# An antibody Fv against a Campylobacterales XRE-family regulator

An asparagine followed by three basic residues marks one loop of the target, an XRE-family transcriptional regulator from Campylobacterales. The antibody faces this loop and neighbouring helices. All structures and binding changes here come from computation, not experiment.

Target: MNKKINNLSTDELYILIGKNVARLRSEANLSQLELSLEMGNKSPSLVSAAELYANKRKFNIAQLHKIAKILDIDISEFFKEL

Starting Fv: VH: QVQLQQSGAELVRPGTSVKISCKASGYDFTELIIGWVKQRPGHGLEWIGDINAKEGYANYNEKFKGKATLTADTSSSTAYMQLSSLTSEDSAVYFCATNYLLEEYWGQGTTLTVSS VL: DIQMTQSSSSFSVSLGDRTTITCKASEDIDDDLAWFQQKPGNAPRLLISGASSLETGVPSRFSGSGSGKDYTLSITSLQTEDVATYYCQQTYGDVYTFGGGTKLEIK

Predicted structure:
């Protein structure tokens, strides 16, 4: 059991997830706009805000599932400690 | 610690442009989204838009597209809002704001007076 | 754009009383609602985020509730320092909109 992740507040967990999305997206050489369009969004607004947890904007499970498919990674990668 | 410092009050003529600055200190500017808010007496608060400092992408309230242009300069840790084709309706106090580490921070406000 | 309506523009309230301020969204905003307090000459201060989460340093006499389209800010045991204008803001859409504000005054 990874006790460090379980000790995060929900807010801190969303920050971690957002940071992992940003890292993994950058490693795949996608801009925020490119990822957003692949997700079926019209603008990078969600990705831009949720990567930073700005105003508590966050990725939900369905969105993380889409991103994992787009990046061809395991959804668990979004929960890795940084 | 964390501060947003805005440029000073402006008195300008109609039809001109103005550029308001918002300098961030005490944190990593590349982790910020800087929002901009307009407040006229009797009209409350209006969200103008925001800009992701690292990526440079700006979101705008449709009402302010063509009026406001948001930019960010990471080398100076400063966000900018340019207002064009100024009219008396642009006279207001303008605030920048950001959310950092679950806390919200606001600049002190910049008063713009557009006088004929 | 999502419209935010605060039906009352002002209240006159006695010290120590309880008051409520309402905010209605034009569509479901999934609790992505903030409440701000603003006093003349100052920037707004965030009180409540996520409809009900009290921000650090905000007195416990403030509380937020509601869901869907209908949201409420409550102030119990009103103090003199609570005299201000209160705004709701939704952050659900791509365009973040504010309510028109509710000014709270002492009788």
């Amino acid at each position: 059991m990874n006790k460090k992740i379980n000790n995060l507040s929900t807010d801190e967990l969303y920050i971690l997830i957002g940071k992992n999305v940003a890292r993994l997206r950058s490693e795949a050489n996608l801009s925020q706009l490119e990822l957003s369009l692949e997700m079926g969004n019209k603008s990078p607004s969600l990705v831009s805000a949720a990567e930073l947890y700005a105003n508590k904007r966050k990725f939900n499970i369905a969105q993380l599932h889409k991103i994992a498919k787009i990046l061809d990674i395991d959804i668990s990668e979004f929960f890795k400690e940084l | 610690q964390v501060q947003l410092q805005q440029s000073g009050a402006e008195l300008v003529r109609p039809g001109t442009s103005v550029k308001i600055s918002c300098k961030a200190s005490g944190y990593d500017f590349t982790e910020l989204i800087i929002g901009w808010v307009k407040q006229r007496p009797g009209h409350g608060l209006e969200w103008i838009g925001d800009i992701n400092a690292k990526e440079g992408y700006a979101n705008y309230n449709e009402k302010f597209k063509g009026k406001a242009t948001l930019t960010a300069d990471t080398s100076s840790s400063t966000a900018y809002m340019q207002l064009s084709s100024l009219t008396s309706e642009d006279s207001a106090v303008y605030f920048c704001a950001t959310n950092y580490l679950l806390e919200e921070y606001w600049g002190q406000g910049t008063t713009l007076t557009v006088s004929s | 754009d999502i419209q935010m309506t605060q039906s009352s523009s002002s209240f006159s309230v006695s010290l120590g009383d309880r008051t409520t301020i309402t905010c209605k969204a034009s569509e479901d905003i999934d609790d992505d609602l903030a409440w701000f307090q603003q006093k003349p000459g100052n920037a707004p201060r965030l009180l409540i985020s996520g409809a009900s989460s009290l921000e650090t340093g905000v007195p416990s006499r403030f509380s937020g509730s509601g869901s869907g389209k209908d949201y409420t800010l409550s102030i119990t045991s009103l103090q003199t320092e609570d005299v201000a204008t209160y705004y709701c803001q939704q952050t659900y859409g791509d365009v973040y909109t504010f309510g028109g504000g509710t000014k709270l005054e002492i009788k």

H: and L: mark the binder's heavy and light chains, each numbered sequentially; unprefixed residues are the target's. Each design is built on, and compared with, the best design so far.

## Around the N55 loop

Q: What do H:E31W and L:T91Y do?

A: H:E31 grazes L52, while L:T91 rests against N55. The pair is predicted to impair binding severely and is dropped. No reliable complex emerges, perhaps because one or both rings are too bulky.

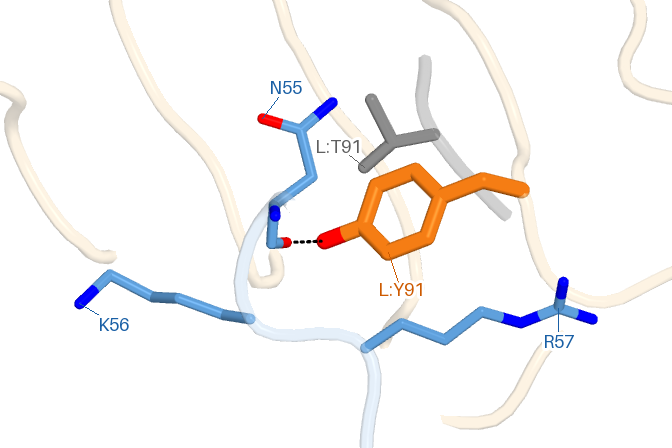
L:T91Y near N55, K56 and R57, with the old side chain gray, the new one orange and target residues blue. The close-ups each come from a single predicted structure, whose polar contacts are dashed; a bond that most other predictions lack is treated as absent in the text.

Q: How do H:N99D and L:D32L fare?

A: H:N99 only brushes Y53, A54 and N55, and L:D32 brushes K58. Binding is predicted to improve greatly, and both are kept. H:D99 and L:T91 now hydrogen-bond to the N55 backbone, and L:L32 lies against K56. Carboxylates accept backbone hydrogen bonds well, and leucine suits lysine's hydrocarbon stem, so either mutation could contribute.

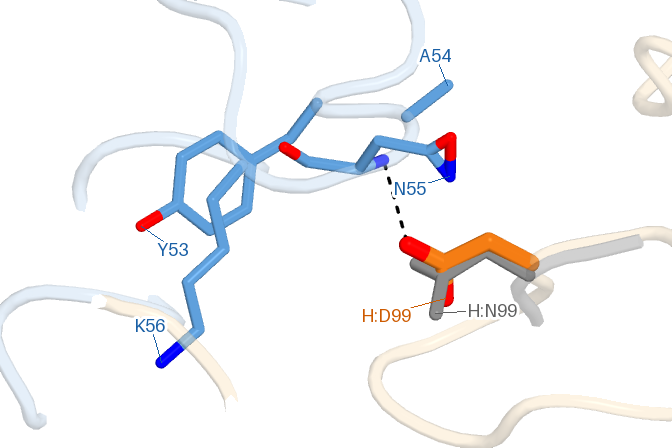
H:N99D beside Y53, A54, N55 and K56.

## The S48–L52 helix and the rim

Q: What follows from H:N52D with L:V95I?

A: H:N52 hydrogen-bonds to S48; L:V95 has no lasting target contact. This design is predicted to impair binding sharply. H:D52 bonds to both S48 and Q32, while L:I95 remains out of contact. Burying a charge may cost more than the extra bond repays.

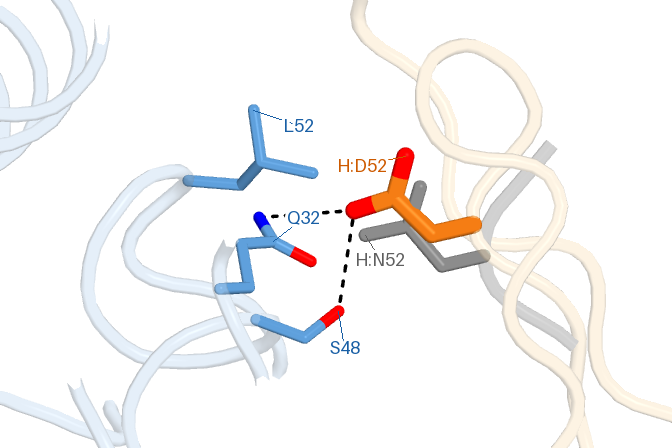
H:N52D with Q32, S48 and L52.

Q: What about H:L32F and L:D30Y?

A: The old residues lightly touch L52 and K58, respectively. The mutations are predicted to impair binding greatly. Neither ring settles on the target, and these small contact changes leave the size of the loss unexplained.

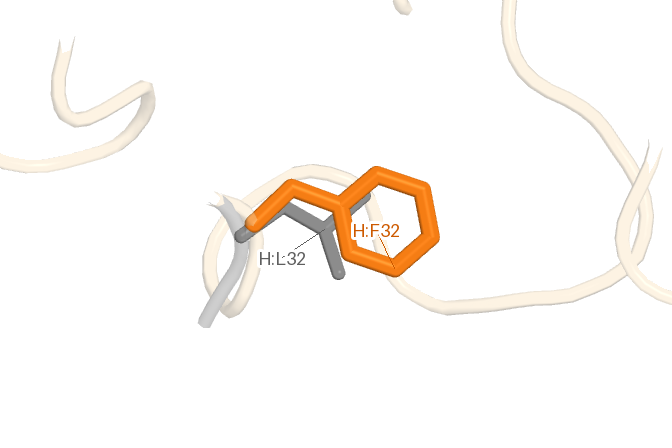
H:L32F, with no target residue close enough to draw.

Q: And H:N52D paired with H:E31K?

A: H:N52 bonds to S48, and H:E31 skims L52. This pair, too, is predicted to impair binding heavily. Both contacts survive, but L:L32 leaves K56 and L:T91 loses its N55 backbone bond. The aspartate is shared by two poor designs, making it suspect, though it is never tested alone.

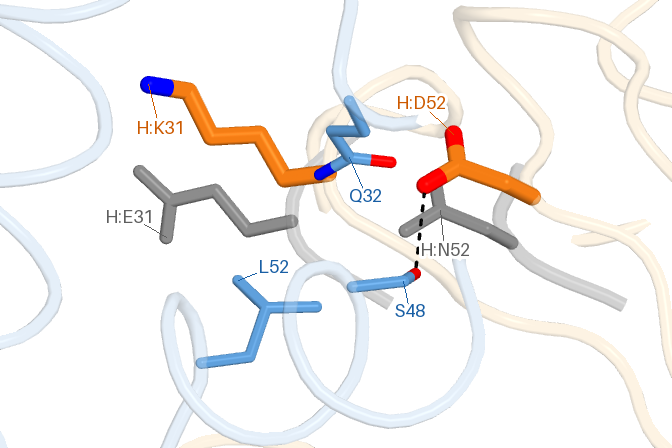
H:N52D and H:E31K with Q32, S48 and L52.

## CDR-L3 and CDR-H3 at the basic loop

Q: What happens with L:G50A and L:Y96D?

A: L:G50 grazes K56, and L:Y96 leans on R57. Binding is predicted to be much impaired. L:A50 still grazes K56, but L:D96 loses the target, and the L:L32–K56 contact and L:T91–N55 bond disappear. An opposite charge apparently cannot replace a ring against this arginine.

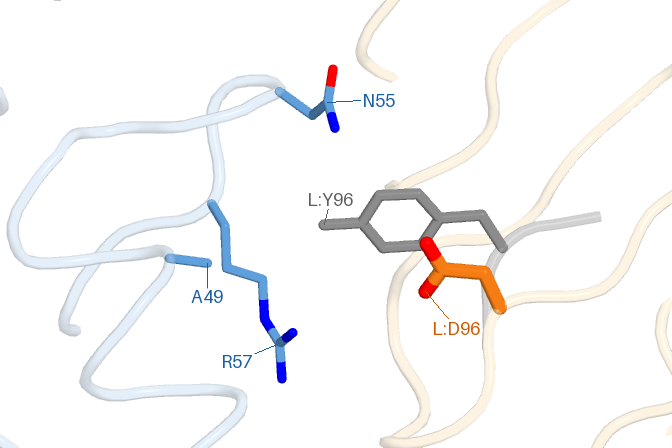
L:Y96D with A49, N55 and R57.

Q: Where do H:E104Y and L:G93S lead?

A: H:E104 makes no persistent contact, and L:G93 just reaches R57. Together they are predicted to improve binding, so both carry forward. H:Y104 brushes N55, L:S93 still just reaches R57, and H:N59 now hydrogen-bonds to S45. The benefit may be indirect and cannot be assigned to either mutation.

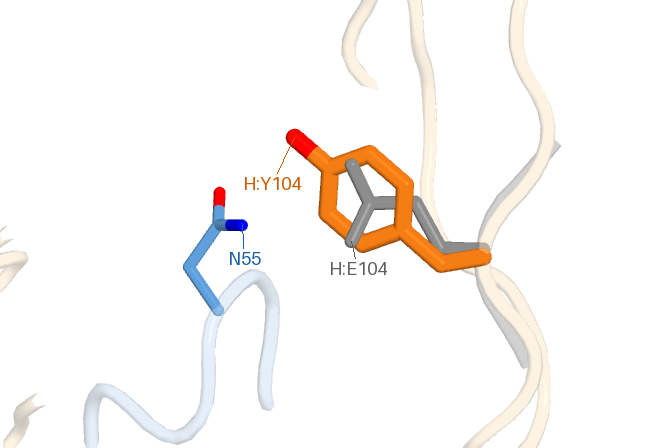
H:E104Y near N55.

Q: What comes of H:E103K and L:S52T?

A: Neither old residue holds a target contact. Predicted binding is essentially unchanged, and the pair is not kept. The replacements also stay clear, which probably explains why even a charge reversal is tolerated.

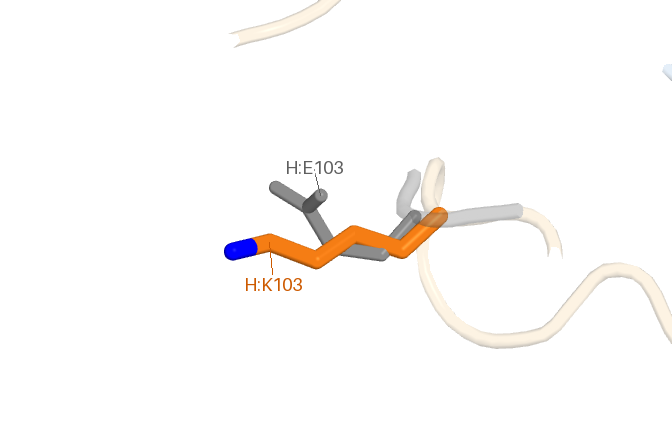
H:E103K, with no target residue within drawing range.

Q: What is the effect of H:D99E and L:Y96F?

A: H:D99 touches A54 and bonds to the N55 backbone; L:Y96 now contacts N55 and R57. The pair is predicted to impair binding. H:E99 adds a bond to N55 but leaves A54, and L:F96 keeps only N55. Backbone bonds from L:T91 and L:Y92 to R57 vanish, although H:E55 gains contacts around Q32. The longer acid or the missing hydroxyl may shift the fit.

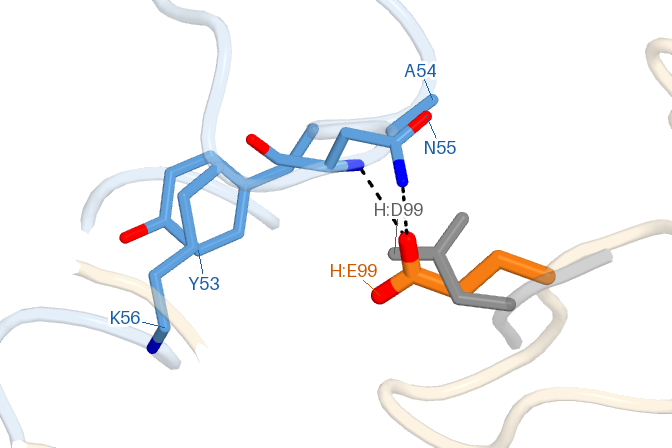
H:D99E beside Y53, A54, N55 and K56.

## The A49–L52 patch and the K56 side

Q: How does the binder take H:I33K and L:S53G?

A: H:I33 sits against A49 and L52, and L:S53 hydrogen-bonds to K56. A large impairment of binding is predicted. H:K33 contacts S48 and A49 but not L52, while L:G53 cannot make serine's bond. The L:D94–R57 salt bridge also breaks. Charge on a nonpolar patch and the lost hydroxyl are both plausible causes.

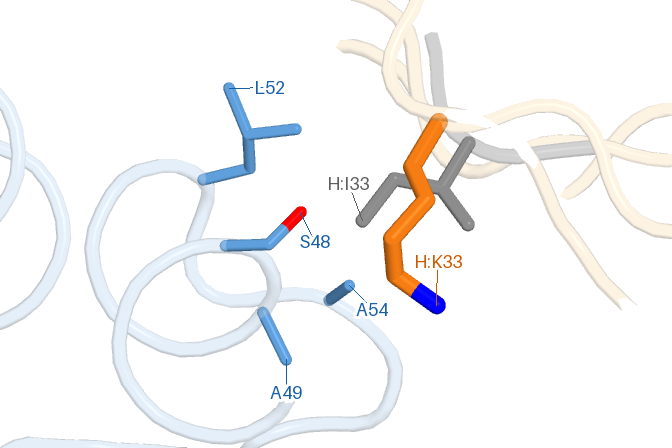
H:I33K with S48, A49, L52 and A54.

Q: What about H:I33Y with L:S93G?

A: H:I33 covers A49 and L52; L:S93 skims R57. These mutations are predicted to impair binding greatly. H:Y33 reaches S48 and A54 as well, and L:G93 still skims R57, but H:N59 and L:D94 lose hydrogen bonds to S45. The ring may crowd the helix, though the return to glycine could also matter.

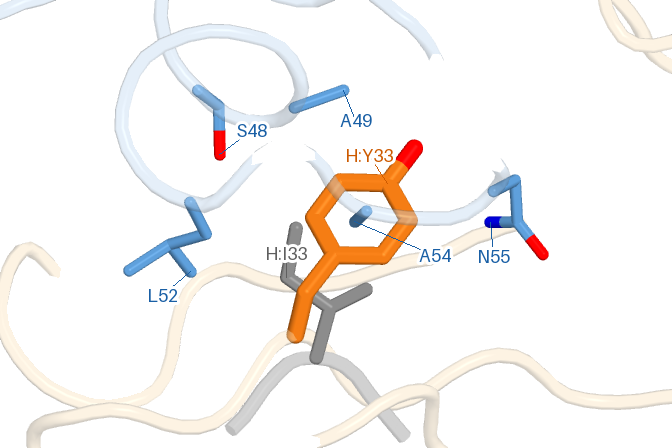
H:I33Y with S48, A49, L52, A54 and N55.

Q: What do L:L32D and L:Y96R bring?

A: L:L32 lies along K56, and L:Y96 against N55 and R57. Binding is predicted to be severely impaired, and no dependable pose is found. Likely reasons are the loss of two packing surfaces and a new positive charge near R57.

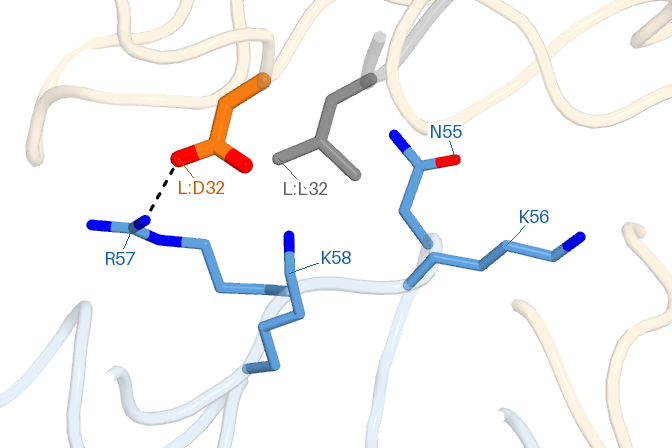
L:L32D with N55, K56, R57 and K58.

## Across the heavy- and light-chain loops

Q: How do H:Y100P and L:S52T turn out?

A: Neither starting residue touches the target consistently. The pair is predicted to improve binding and is kept. Both positions stay out of contact, but H:L102 trades I15 for K56, and H:Y57 gains L33. Since L:S52T also appears in a neutral design, proline shaping CDR-H3 is the likelier explanation, though unproven.

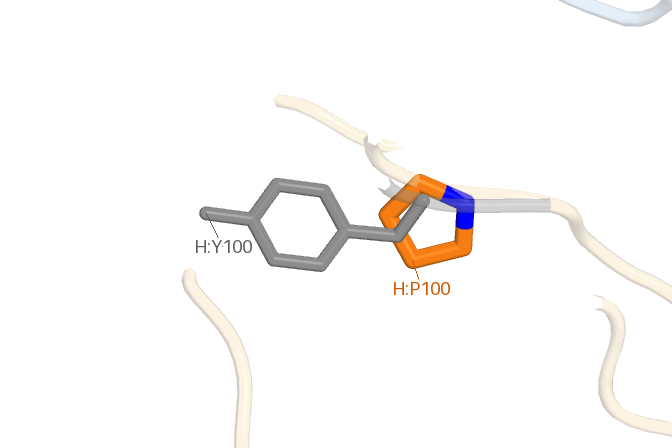
H:Y100P, with no target residue near enough to show.

Q: What results from H:E31K and H:E55N?

A: H:E31 grazes L52. H:E55 rests on Q32, and in the starting design forms a salt bridge with R25. The change is predicted to impair binding drastically, and the complex cannot be placed reliably. Removing two acids and adding a lysine may suit this basic site poorly.

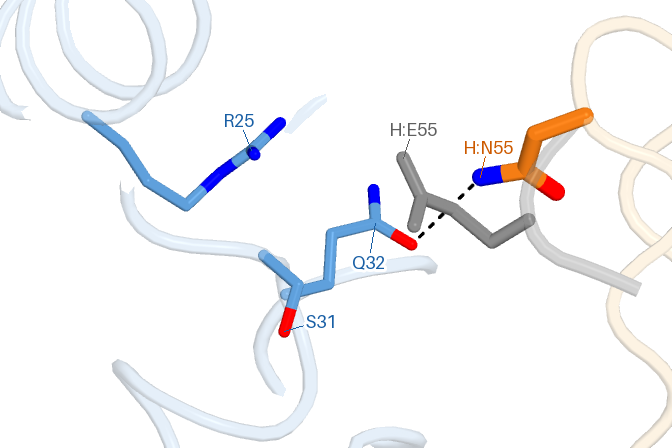
H:E55N with R25, S31 and Q32.

Q: And L:G50S with L:Y96S?

A: L:G50 brushes K56; L:Y96 contacts N55 and R57. This design is predicted to impair binding. L:S50 still brushes K56, L:S96 loses both contacts, and the L:S53–K56 bond goes. Serine is probably too short to stand in for tyrosine.

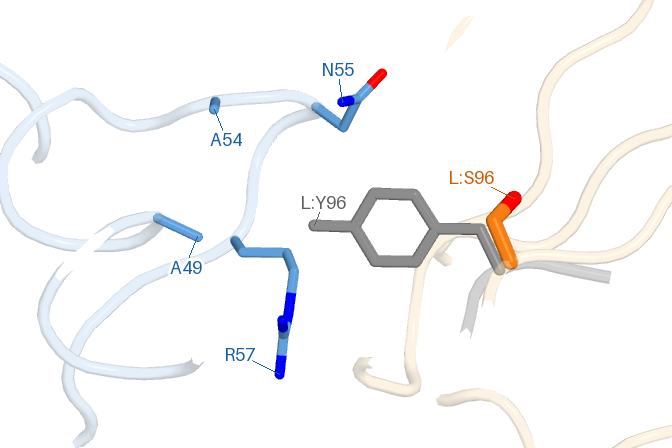
L:Y96S with A49, A54, N55 and R57.

Q: What do H:N52S and L:Y96W do?

A: H:N52 bonds to S48, and L:Y96 lies against N55 and R57. The pair is predicted to impair binding greatly. The binder adopts another pose, with H:S52 grazing P44 and L:W96 off the target. Serine may fall short of S48, or tryptophan may not fit.

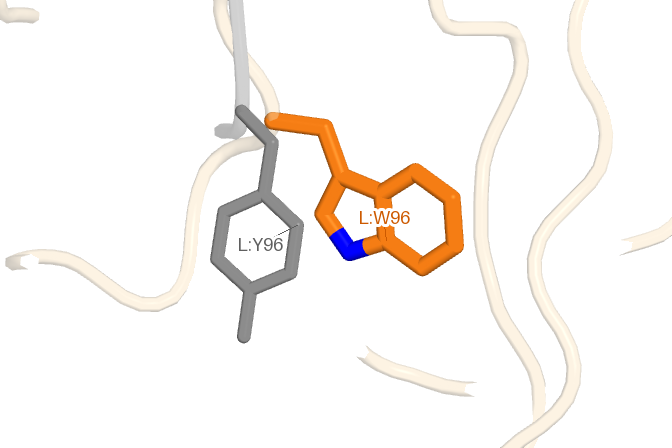
L:Y96W, with the old binder laid onto the new pose and no target residue close enough to draw.

Q: What happens with L:S53Y and L:T91K?

A: L:S53 bonds to K56. L:T91 touches N55, bonds to its backbone, and uses its own backbone to bond to R57. Binding is predicted to be severely impaired, with no trustworthy pose. Both small hydroxyl residues give way to larger ones that probably crowd the loop.

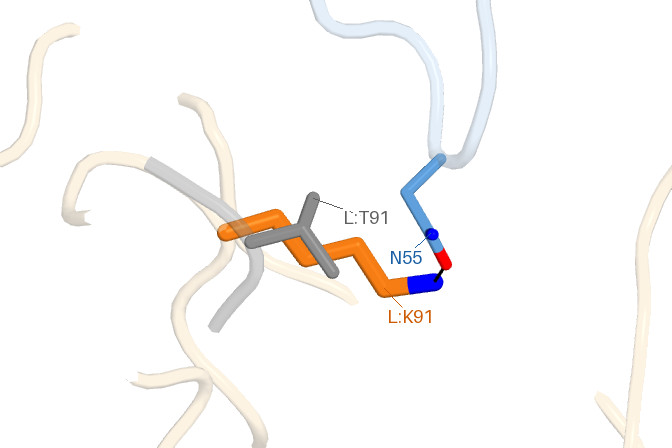
L:T91K beside N55.

## What the target wants

The best design overall carries H:N99D, H:Y100P, H:E104Y, L:D32L, L:S52T and L:G93S. It is predicted to bind far better than the start, with a confidently modelled interface.

Final Fv: VH: QVQLQQSGAELVRPGTSVKISCKASGYDFTELIIGWVKQRPGHGLEWIGDINAKEGYANYNEKFKGKATLTADTSSSTAYMQLSSLTSEDSAVYFCATDPLLEYYWGQGTTLTVSS VL: DIQMTQSSSSFSVSLGDRTTITCKASEDIDDLLAWFQQKPGNAPRLLISGATSLETGVPSRFSGSGSGKDYTLSITSLQTEDVATYYCQQTYSDVYTFGGGTKLEIK

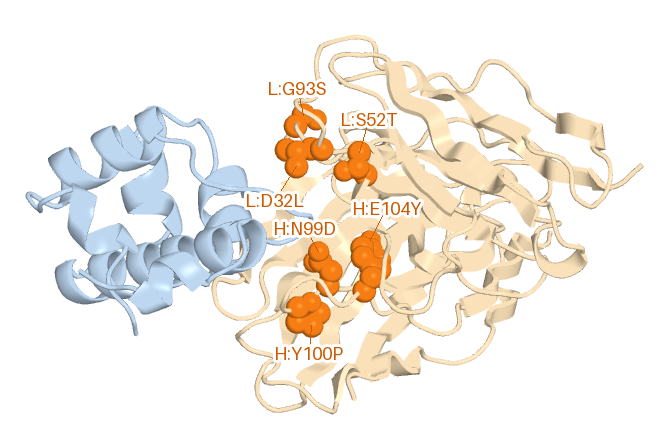
The final complex, with the target pale blue, the binder pale orange and side chains that differ from the start as orange spheres.

Mutations come in pairs, so individual preferences are inferences. At the N55–R57 loop, the predictions favor a short acid at H:D99 and a small hydroxyl residue at L:T91, both bonding to the N55 backbone. They favor leucine at L:L32 and serines at L:S49 and L:S53 around K56, with tyrosine at L:Y96 and an acid at L:D94 for R57.

Elsewhere they favor a compact hydrophobe at H:I33 against L52, neutral amides at H:N52 and H:N59 for S48 and S45, and the acid at H:E55. H:Y57 covers L33 and P44, while H:L101 and H:L102 cover I15, D11 and Y53, possibly helped by H:P100.

The predictions argue against bulk at L:T91 or H:I33, charge at H:I33 or H:N52, and every tested replacement of L:Y96. Extra contacts alone, or an acid placed near the basic loop, do not ensure better predicted binding.